Side-chain replacements at a nanobody interface with an AraC/XylS-type protein

A glutamate stands out at this binding site, its negative charge set on a helix among lysines, a tyrosine and a leucine. It belongs to the target, an HTH araC/xylS-type domain-containing protein from an Alteromonas species. All structures and binding effects described here are computed, and none comes from experiment.

Target sequence: MARPKRFNTAQDFELQLSRIIEGLIDYHSRLPELERKDIQVAQIAEKLGVSINTLRRWCQEFSGVSAREFLAIYRVEKAKLLLKSGFKSSDVAHQLAFTEHKTFSALFKRHAHKTPSNFANYLFSAETSFLLSTRNYKAIKCLE

Starting nanobody sequence: EVQLVESGGGLVQAGGSLRLSCVASGITLNILGTAWYRQPPGNERDWVATIFLPFIYYADSVKGRFTVSRDNAKNTLYLQMNSLEPEDTATYYCWDSDSDIWGQGTLVTVSS

Here is the predicted structure of the unmutated complex.
Amino acid sequence: MARPKRFNTAQDFELQLSRIIEGLIDYHSRLPELERKDIQVAQIAEKLGVSINTLRRWCQEFSGVSAREFLAIYRVEKAKLLLKSGFKSSDVAHQLAFTEHKTFSALFKRHAHKTPSNFANYLFSAETSFLLSTRNYKAIKCLE
Amino acid sequence: EVQLVESGGGLVQAGGSLRLSCVASGITLNILGTAWYRQPPGNERDWVATIFLPFIYYADSVKGRFTVSRDNAKNTLYLQMNSLEPEDTATYYCWDSDSDIWGQGTLVTVSS
Repeated sequence: MARPKRFNTAQDFELQLSRIIEGLIDYHSRLPELERKDIQVAQIAEKLGVSINTLRRWCQEFSGVSAREFLAIYRVEKAKLLLKSGFKSSDVAHQLAFTEHKTFSALFKRHAHKTPSNFANYLFSAETSFLLSTRNYKAIKCLE
Repeated sequence: EVQLVESGGGLVQAGGSLRLSCVASGITLNILGTAWYRQPPGNERDWVATIFLPFIYYADSVKGRFTVSRDNAKNTLYLQMNSLEPEDTATYYCWDSDSDIWGQGTLVTVSS
């Protein structure tokens, strides 16, 4: 007998995970430097209202990667957007709640196969005021 | 072959509208990072709008006038541009963060 599923598709799960991760990034990036800590998988499980073991099972079932890997992918993809819009690598690391720039650079290179500097289009003007985490914006429903 | 192809550009009078399309082939558009940029005459490419599902972001200069959307079945990103101004004159490019690929661009010219 099938129980009602909490998620109908991999996309449904990944979108909810993205909302939680964005909230954690926003929370941690706003903390004073002395209080900043790395985002932990346990915080993601807590926001979903499940155990770490359940989150691991869901990640395997729906995304095929661990929660830690999904967090890494999320932050790197968001970093790509910020870098292409002219933000400095140090500002990007701060905005994405990294406690150390070297950690950000290593993670970025592992996933993007380029350093943040090499990925950034240094031909873009810094005039682009693109601060996703600090702008007043509304989430607008996309075509789904 | 992975490519992005923009279309829908043209000449339009101020106050007019255009709808740009970006069709992806060889990849599926990334839900975590597709975007429109534009390059006005004068060299620098400026950010316009981003889809980073479930979020959508707009540059202040186009907010309220432009709407980005996508049709996953057609693997296509759209930019609906309303109330066009001469300052919107530019070549418009789409970009996919996963592939780090740009399209060839489509020219939009807004006459006064």

Residues are numbered sequentially along each chain, not by an antibody scheme, and every replacement is in the binder. Initially that glutamate, target E77, forms hydrogen bonds with binder N30 and S97. Binder F52 in CDR2 and W95 in CDR3 lie against the same helix, while binder D100 forms salt bridges with target K84 and K114. Each step modifies the running best and is compared with it.

Step 1. With L to F at position 32 and L to G at position 53, predicted binding is stronger. Binder F32 keeps the leucine's contacts with target Y74 and E77 and also reaches F70 and I73, while position 53 only grazes the target before and after. The pose shifts, bringing binder P54 against target S18. The ring plausibly covers this hydrophobic patch better, although the effects of the replacements cannot be separated. Both are carried forward.

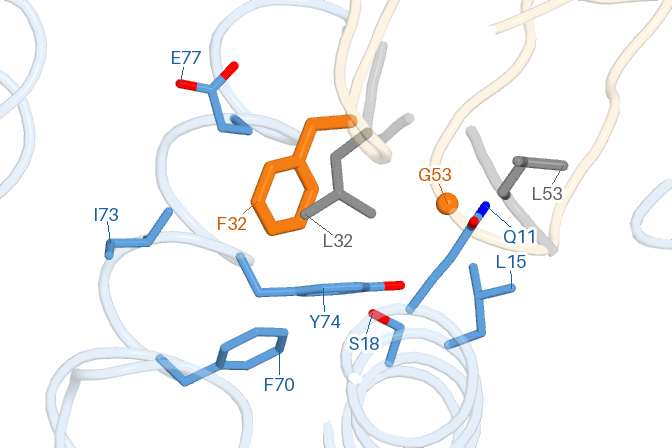
L to F at position 32 and L to G at position 53 near target L15, F70, I73 and Y74, with old side chains gray, new ones orange and target residues blue. Throughout, dashed lines are the polar contacts of just the one model drawn; the text goes by what most predictions agree on, which may be fewer bonds.

Step 2. Combining I to V at position 31 with P to I at position 54 makes predicted affinity fall sharply. The shorter valine loses contact with target E14. Binder P54 rests on target L15, S18 and R19, whereas isoleucine retains only L15, and in the shifted pose binder F55 leaves target E22. Lost reach and altered loop shape may both contribute. Neither replacement is kept.

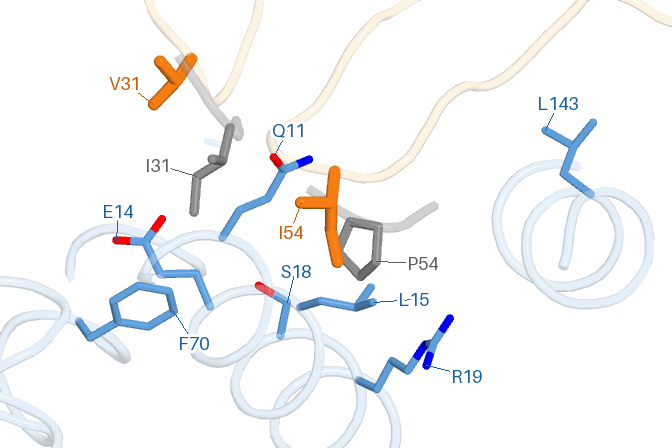
P to I at position 54 and I to V at position 31, with target E14, L15, S18 and R19.

Step 3. On its own, D to L at position 100 is expected to reduce affinity. Leucine still touches target F119 and adds Y122, but cannot form the salt bridges with K84 and K114. As the binder moves, its W95 loses target K80, L81 and F119. New contacts, including a salt bridge from binder D98 to target K80, apparently fail to compensate, and aspartate stays.

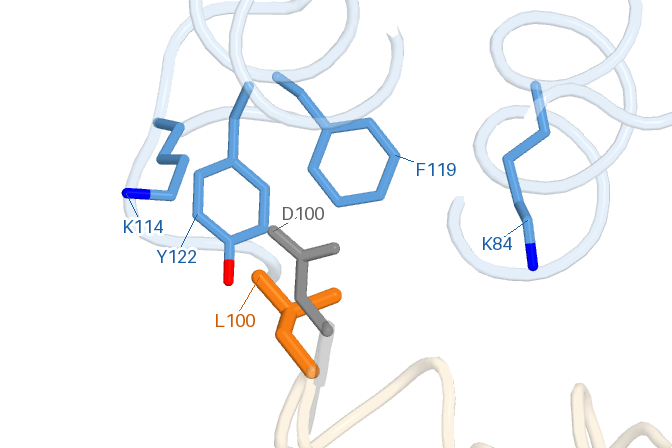
D to L at position 100, with target K84, K114, F119 and Y122.

Step 4. The replacements are I to Y at position 31, I to E at position 56 and D to Q at position 100, and predicted binding is much weaker. No reliable pose emerges, so the new contacts are unknown. In the running best, which stands, I31 touches target E14 and I56 has no steady partner. Neutral glutamine cannot reproduce the salt bridges of binder D100, which is one possible cause.

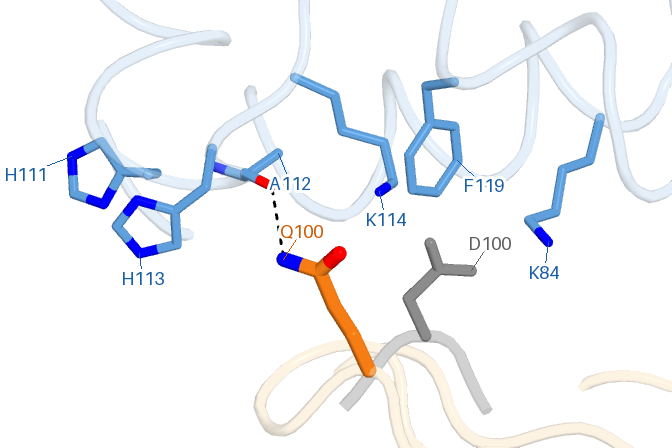
D to Q at position 100, with target K84, K114 and F119.

Step 5. Together, Y to Q at position 57, S to R at position 97 and D to W at position 100 are expected to hurt badly. The variant cannot be placed with confidence and is dropped. Binder Y57 has only marginal contacts to lose, but S97 hydrogen-bonds with target E77 and K80, and D100 pairs with target lysines. Bulky side chains may be hard to accommodate in this polar arrangement.

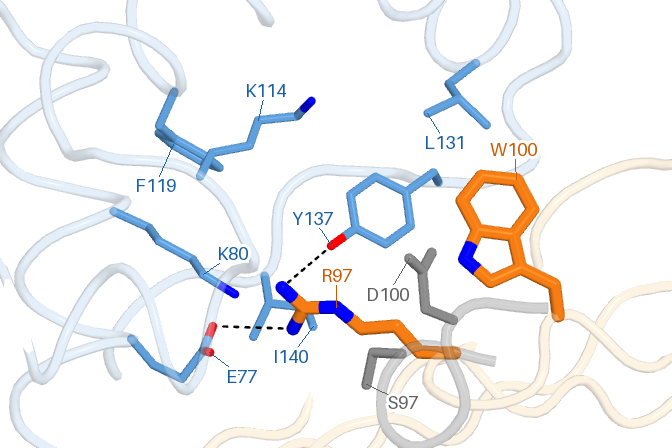
S to R at position 97 and D to W at position 100, with target E77, K80, K114 and F119.

Step 6. After D to K at position 98, predicted affinity rises. The aspartate holds a negative charge close to target E77, whereas the lysine forms a hydrogen bond to that residue through its backbone. Since no salt bridge appears, relief of repulsion is a likely explanation. The pose also adjusts, bringing binder I31, W47 and Y57 against target L15, A139 and K141, respectively. K98 joins the running best.

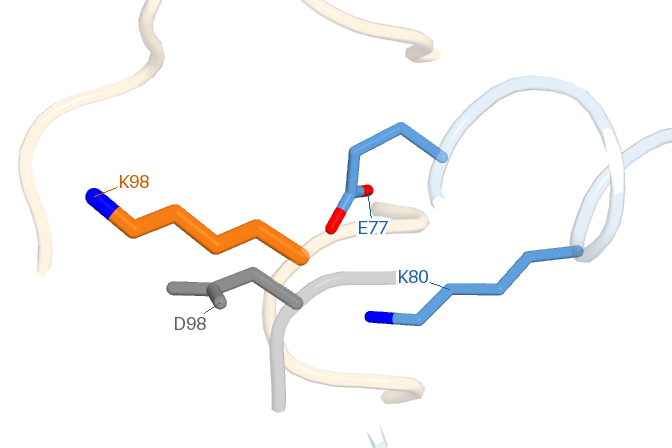
D to K at position 98, with target E77 and K80.

Step 7. Pairing Y to G at position 57 with S to N at position 97 leaves predicted binding far weaker. Binder Y57 now lies along target A139 to C142 and hydrogen-bonds to the backbone of I140, all of which glycine gives up. Binder N97 still bonds to target E77 and touches L81, but lacks the serine's hold on K80. Either loss could matter, and the pair is discarded.

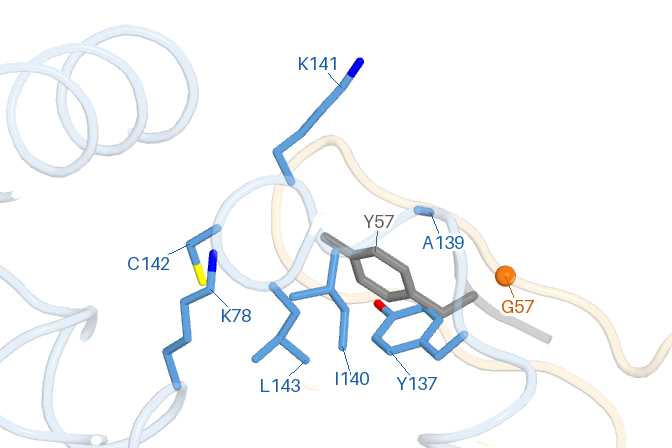
Y to G at position 57, with target A139, I140, K141 and C142.

Step 8. With T to I at position 50, F to L at position 52 and D to N at position 100, predicted affinity falls steeply. Isoleucine meets target L81 as threonine does. Binder L52 retains target Y74, K78 and L81 but loses E77, and binder N100 keeps target F119 without the salt bridges. Even these conservative replacements remove ring surface and charge, which may explain the result. None is retained.

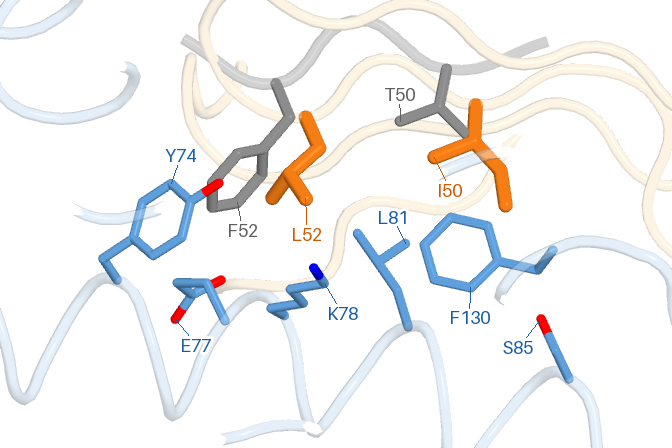
F to L at position 52 and T to I at position 50, with target Y74, E77, K78 and L81.

Step 9. Introducing F to L at position 32 and G to D at position 53 is expected to hurt. Leucine touches only target E77, giving up F70, I73 and Y74, while aspartate merely brushes L15 and S18. The binder shifts, and its I31 separates from target E14 and L15. Poorer hydrophobic coverage is a reasonable inference, though the added charge may share the cost. The running best is unchanged.

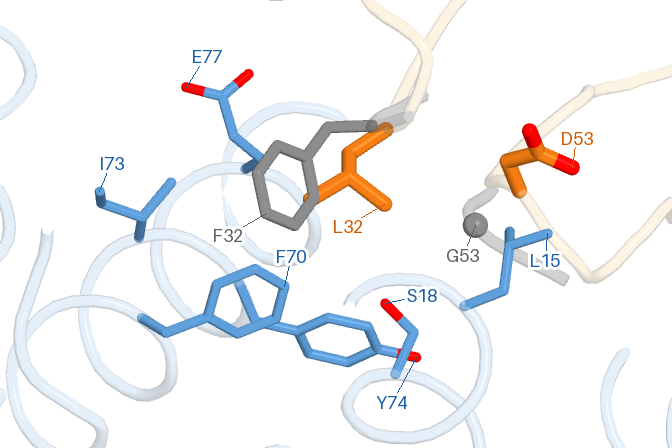
F to L at position 32 and G to D at position 53, with target L15, S18, F70, Y74 and E77.

Step 10. When Y to R at position 57 accompanies D to Y at position 100, predicted binding is much weaker. Without a trustworthy pose, only the old contacts offer clues. The replacements remove the ring lying along target A139 to C142 and the carboxylate facing target K84 and K114, and either could be responsible. The variant is set aside.

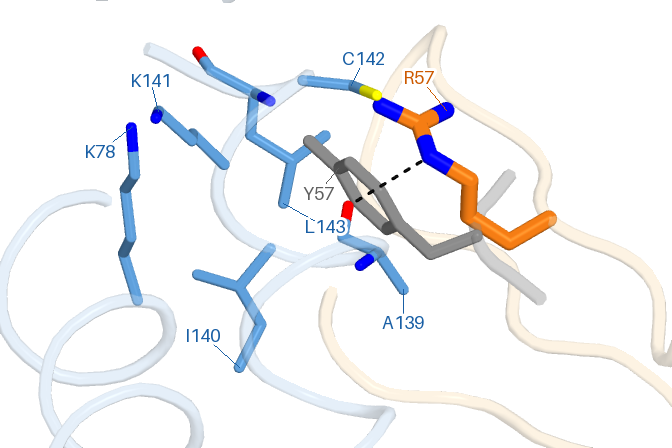
Y to R at position 57, with target K78 and A139 to L143.

Step 11. The single replacement P to G at position 54 is expected to reduce affinity. Proline's contacts with target L15, S18 and R19 dwindle to a faint touch on L15. In the altered pose, binder F55 and Y57 gain target Y137 but lose L143 and K141, respectively. Proline, which is kept, probably supplies both a compact nonpolar surface and a backbone restraint that glycine lacks.

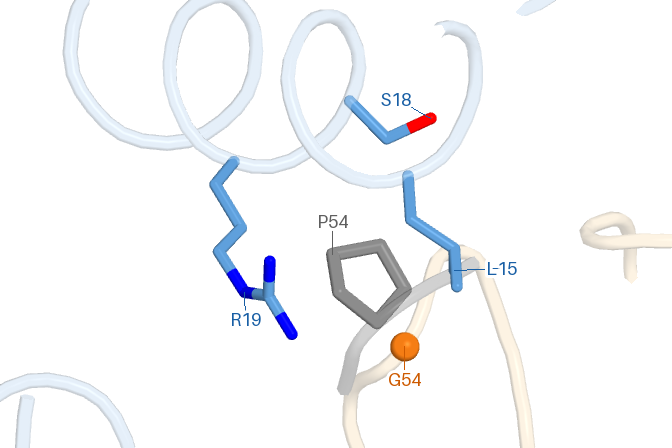
P to G at position 54, with target L15, S18 and R19.

Step 12. Following F to P at position 52 and F to N at position 55, predicted affinity falls greatly. The variant's placement is uncertain. In the running best, F52 covers target Y74, E77, K78 and L81, and F55 covers target R19, E22 and L143. Removing both rings presumably strips CDR2 of much of its contact surface, and proline may also distort the loop. Both phenylalanines stay.

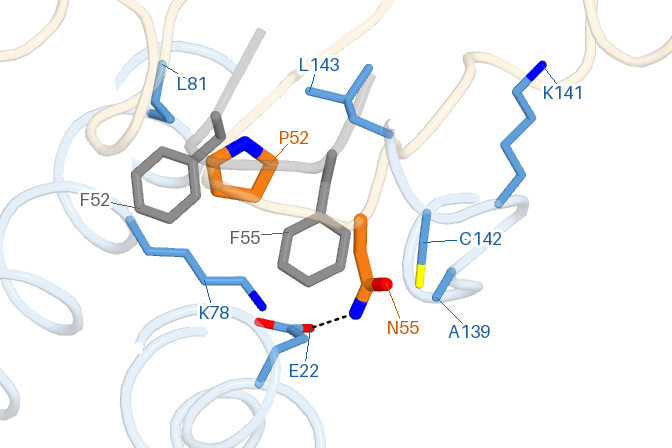
F to N at position 55 and F to P at position 52, with target E22, K78, L81 and L143.

Step 13. For F to L at position 32 with P to E at position 54, predicted binding is far weaker. Binder E54 forms a salt bridge with target R19 and keeps L15, but loses S18. Leucine no longer reaches target F70 or I73, and binder F55 comes away from target R19. The new charge pair and added hydrogen bonds elsewhere seem unable to offset the lost packing, so neither replacement is adopted.

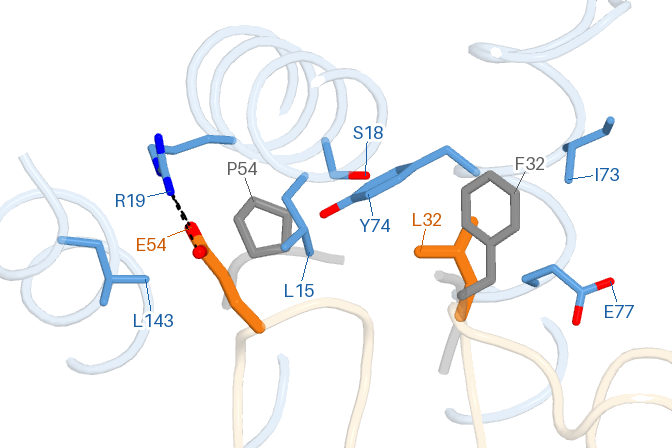
F to L at position 32 and P to E at position 54, with target L15, R19, Y74 and E77.

Step 14. Jointly, I to R at position 31, A to V at position 35 and I to T at position 56 are expected to enhance affinity. Arginine exchanges packing against target E14 and L15 for a salt bridge with E14. Valine reaches target L81 and F124, where alanine has no steady contact, and position 56 remains without a stable partner. In the shifted pose, binder R45 hydrogen-bonds to the backbone of target Y122 and L123, while contacts with target A139, I140 and L143 lapse. Charge pairing and fuller packing may both contribute, and all three replacements enter the running best.

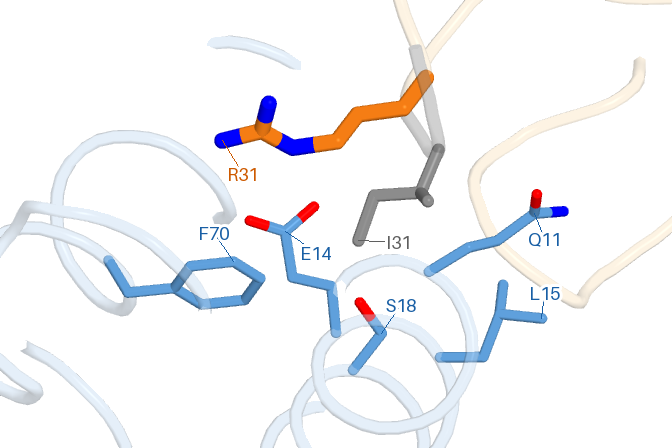
I to R at position 31, with target Q11, E14 and L15.

Step 15. With F to I at position 55, S to D at position 97 and D to W at position 100, predicted affinity falls sharply. No dependable pose is obtained. Judging from the old contacts, aspartate would face the like charge of target E77, tryptophan would forfeit the salt bridge with K84, and isoleucine might cover S18, R19 and E22 less well. The variant is rejected.

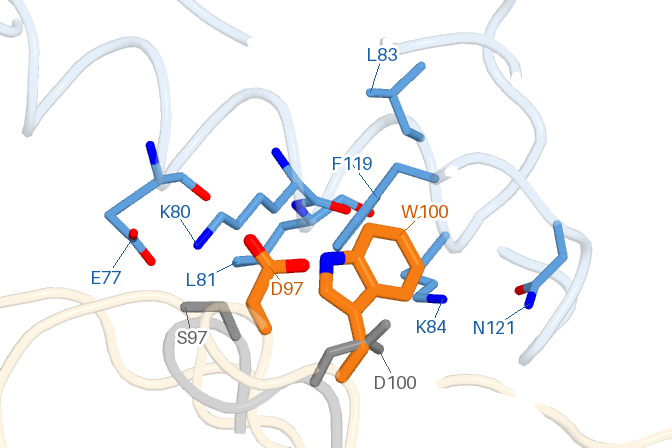
D to W at position 100 and S to D at position 97, laid onto the earlier design's pose, with target E77, K80, K84 and F119.

Step 16. The combination of F to L at position 32, P to G at position 54 and K to S at position 98 makes predicted binding weaker. Leucine keeps only target E77, and glycine loses the proline's seat on L15, S18 and R19. Serine, like lysine in this pose, only skims target E77 and K80. The contacts therefore point toward the first two replacements, without isolating either. The running best stands.

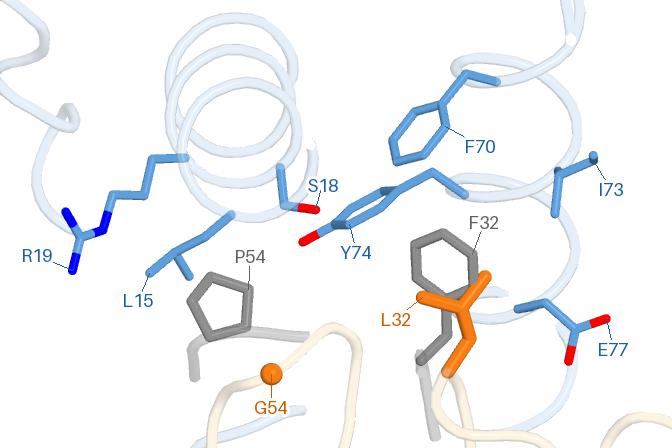
F to L at position 32 and P to G at position 54, with target L15, S18, R19, F70 and E77.

Step 17. Taken together, F to L at position 32, V to A at position 35 and P to G at position 54 are expected to reduce affinity greatly. Leucine loses target F70, alanine loses F124 and scarcely reaches L81, and glycine only grazes L15. The pose shifts, breaking the hydrogen bonds from binder R45 to target Y122 and L123. The larger penalty than in step 16 suggests that binder V35 matters, although the variants also differ at position 98. Nothing is carried forward.

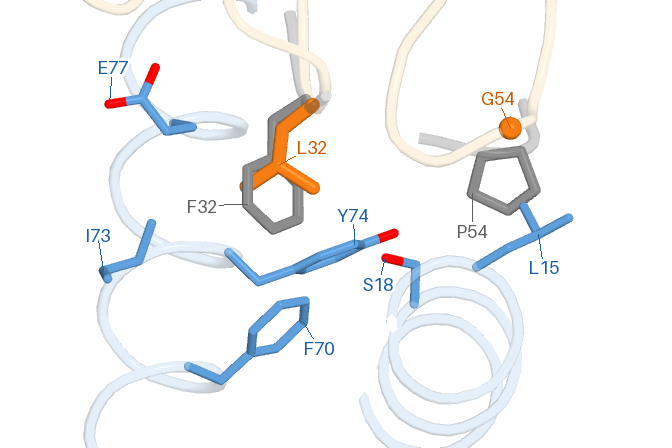
F to L at position 32 and P to G at position 54, the old binder laid onto the new pose, with target L15, F70, I73 and Y74.

Step 18. With F to N at position 52 alone, predicted binding is much weaker. The variant has no well-defined pose, but here the penalty belongs to one replacement. A small polar amide probably cannot substitute for a ring spanning target Y74, E77, K78 and L81. Phenylalanine is retained.

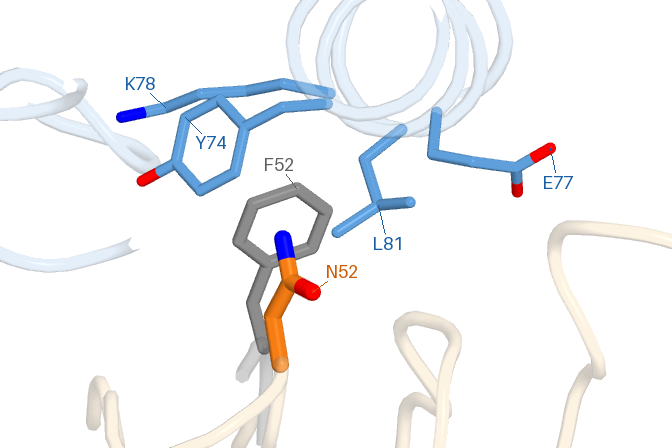
F to N at position 52, laid onto the earlier design's pose, with target Y74, E77, K78 and L81.

The best design overall comes from step 14 and differs from the start by binder R31, F32, V35, G53, T56 and K98. Its predicted binding is far stronger than that of the starting nanobody, and its interface is modelled with confidence.

Final sequence: EVQLVESGGGLVQAGGSLRLSCVASGITLNRFGTVWYRQPPGNERDWVATIFGPFTYYADSVKGRFTVSRDNAKNTLYLQMNSLEPEDTATYYCWDSKSDIWGQGTLVTVSS

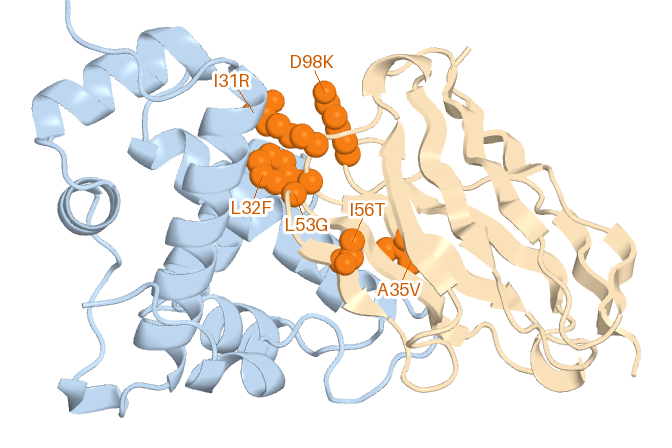
The whole final complex, with the target pale blue, the binder pale orange and side chains that differ from the start as orange spheres.

Against this target, the predictions favor aromatic and nonpolar coverage of the helical face from F70 to L81. Binder F52 has direct support from a single replacement, whereas the evidence for F32 and V35 comes from combinations. Binder W95 also lies against this helix, and framework residues Y37, R45, W47 and W102 engage the target loop around F124, though none of these is varied. Opposite target L15 to E22, the favored residues are a compact proline at position 54 and, less certainly, an aromatic ring at position 55.

Around this core, the predictions favor matched polar groups on the binder: aspartate at position 100 for target K84, a small hydrogen-bonding serine at position 97 for target E77 and K80, and possibly arginine at position 31 for target E14. At position 98 they prefer lysine to an acid beside target E77. They argue against removing the charge of binder D100, shrinking the interface's aromatic side chains, or giving up binder P54, whose replacement fares poorly in every variant, including one that gains a salt bridge.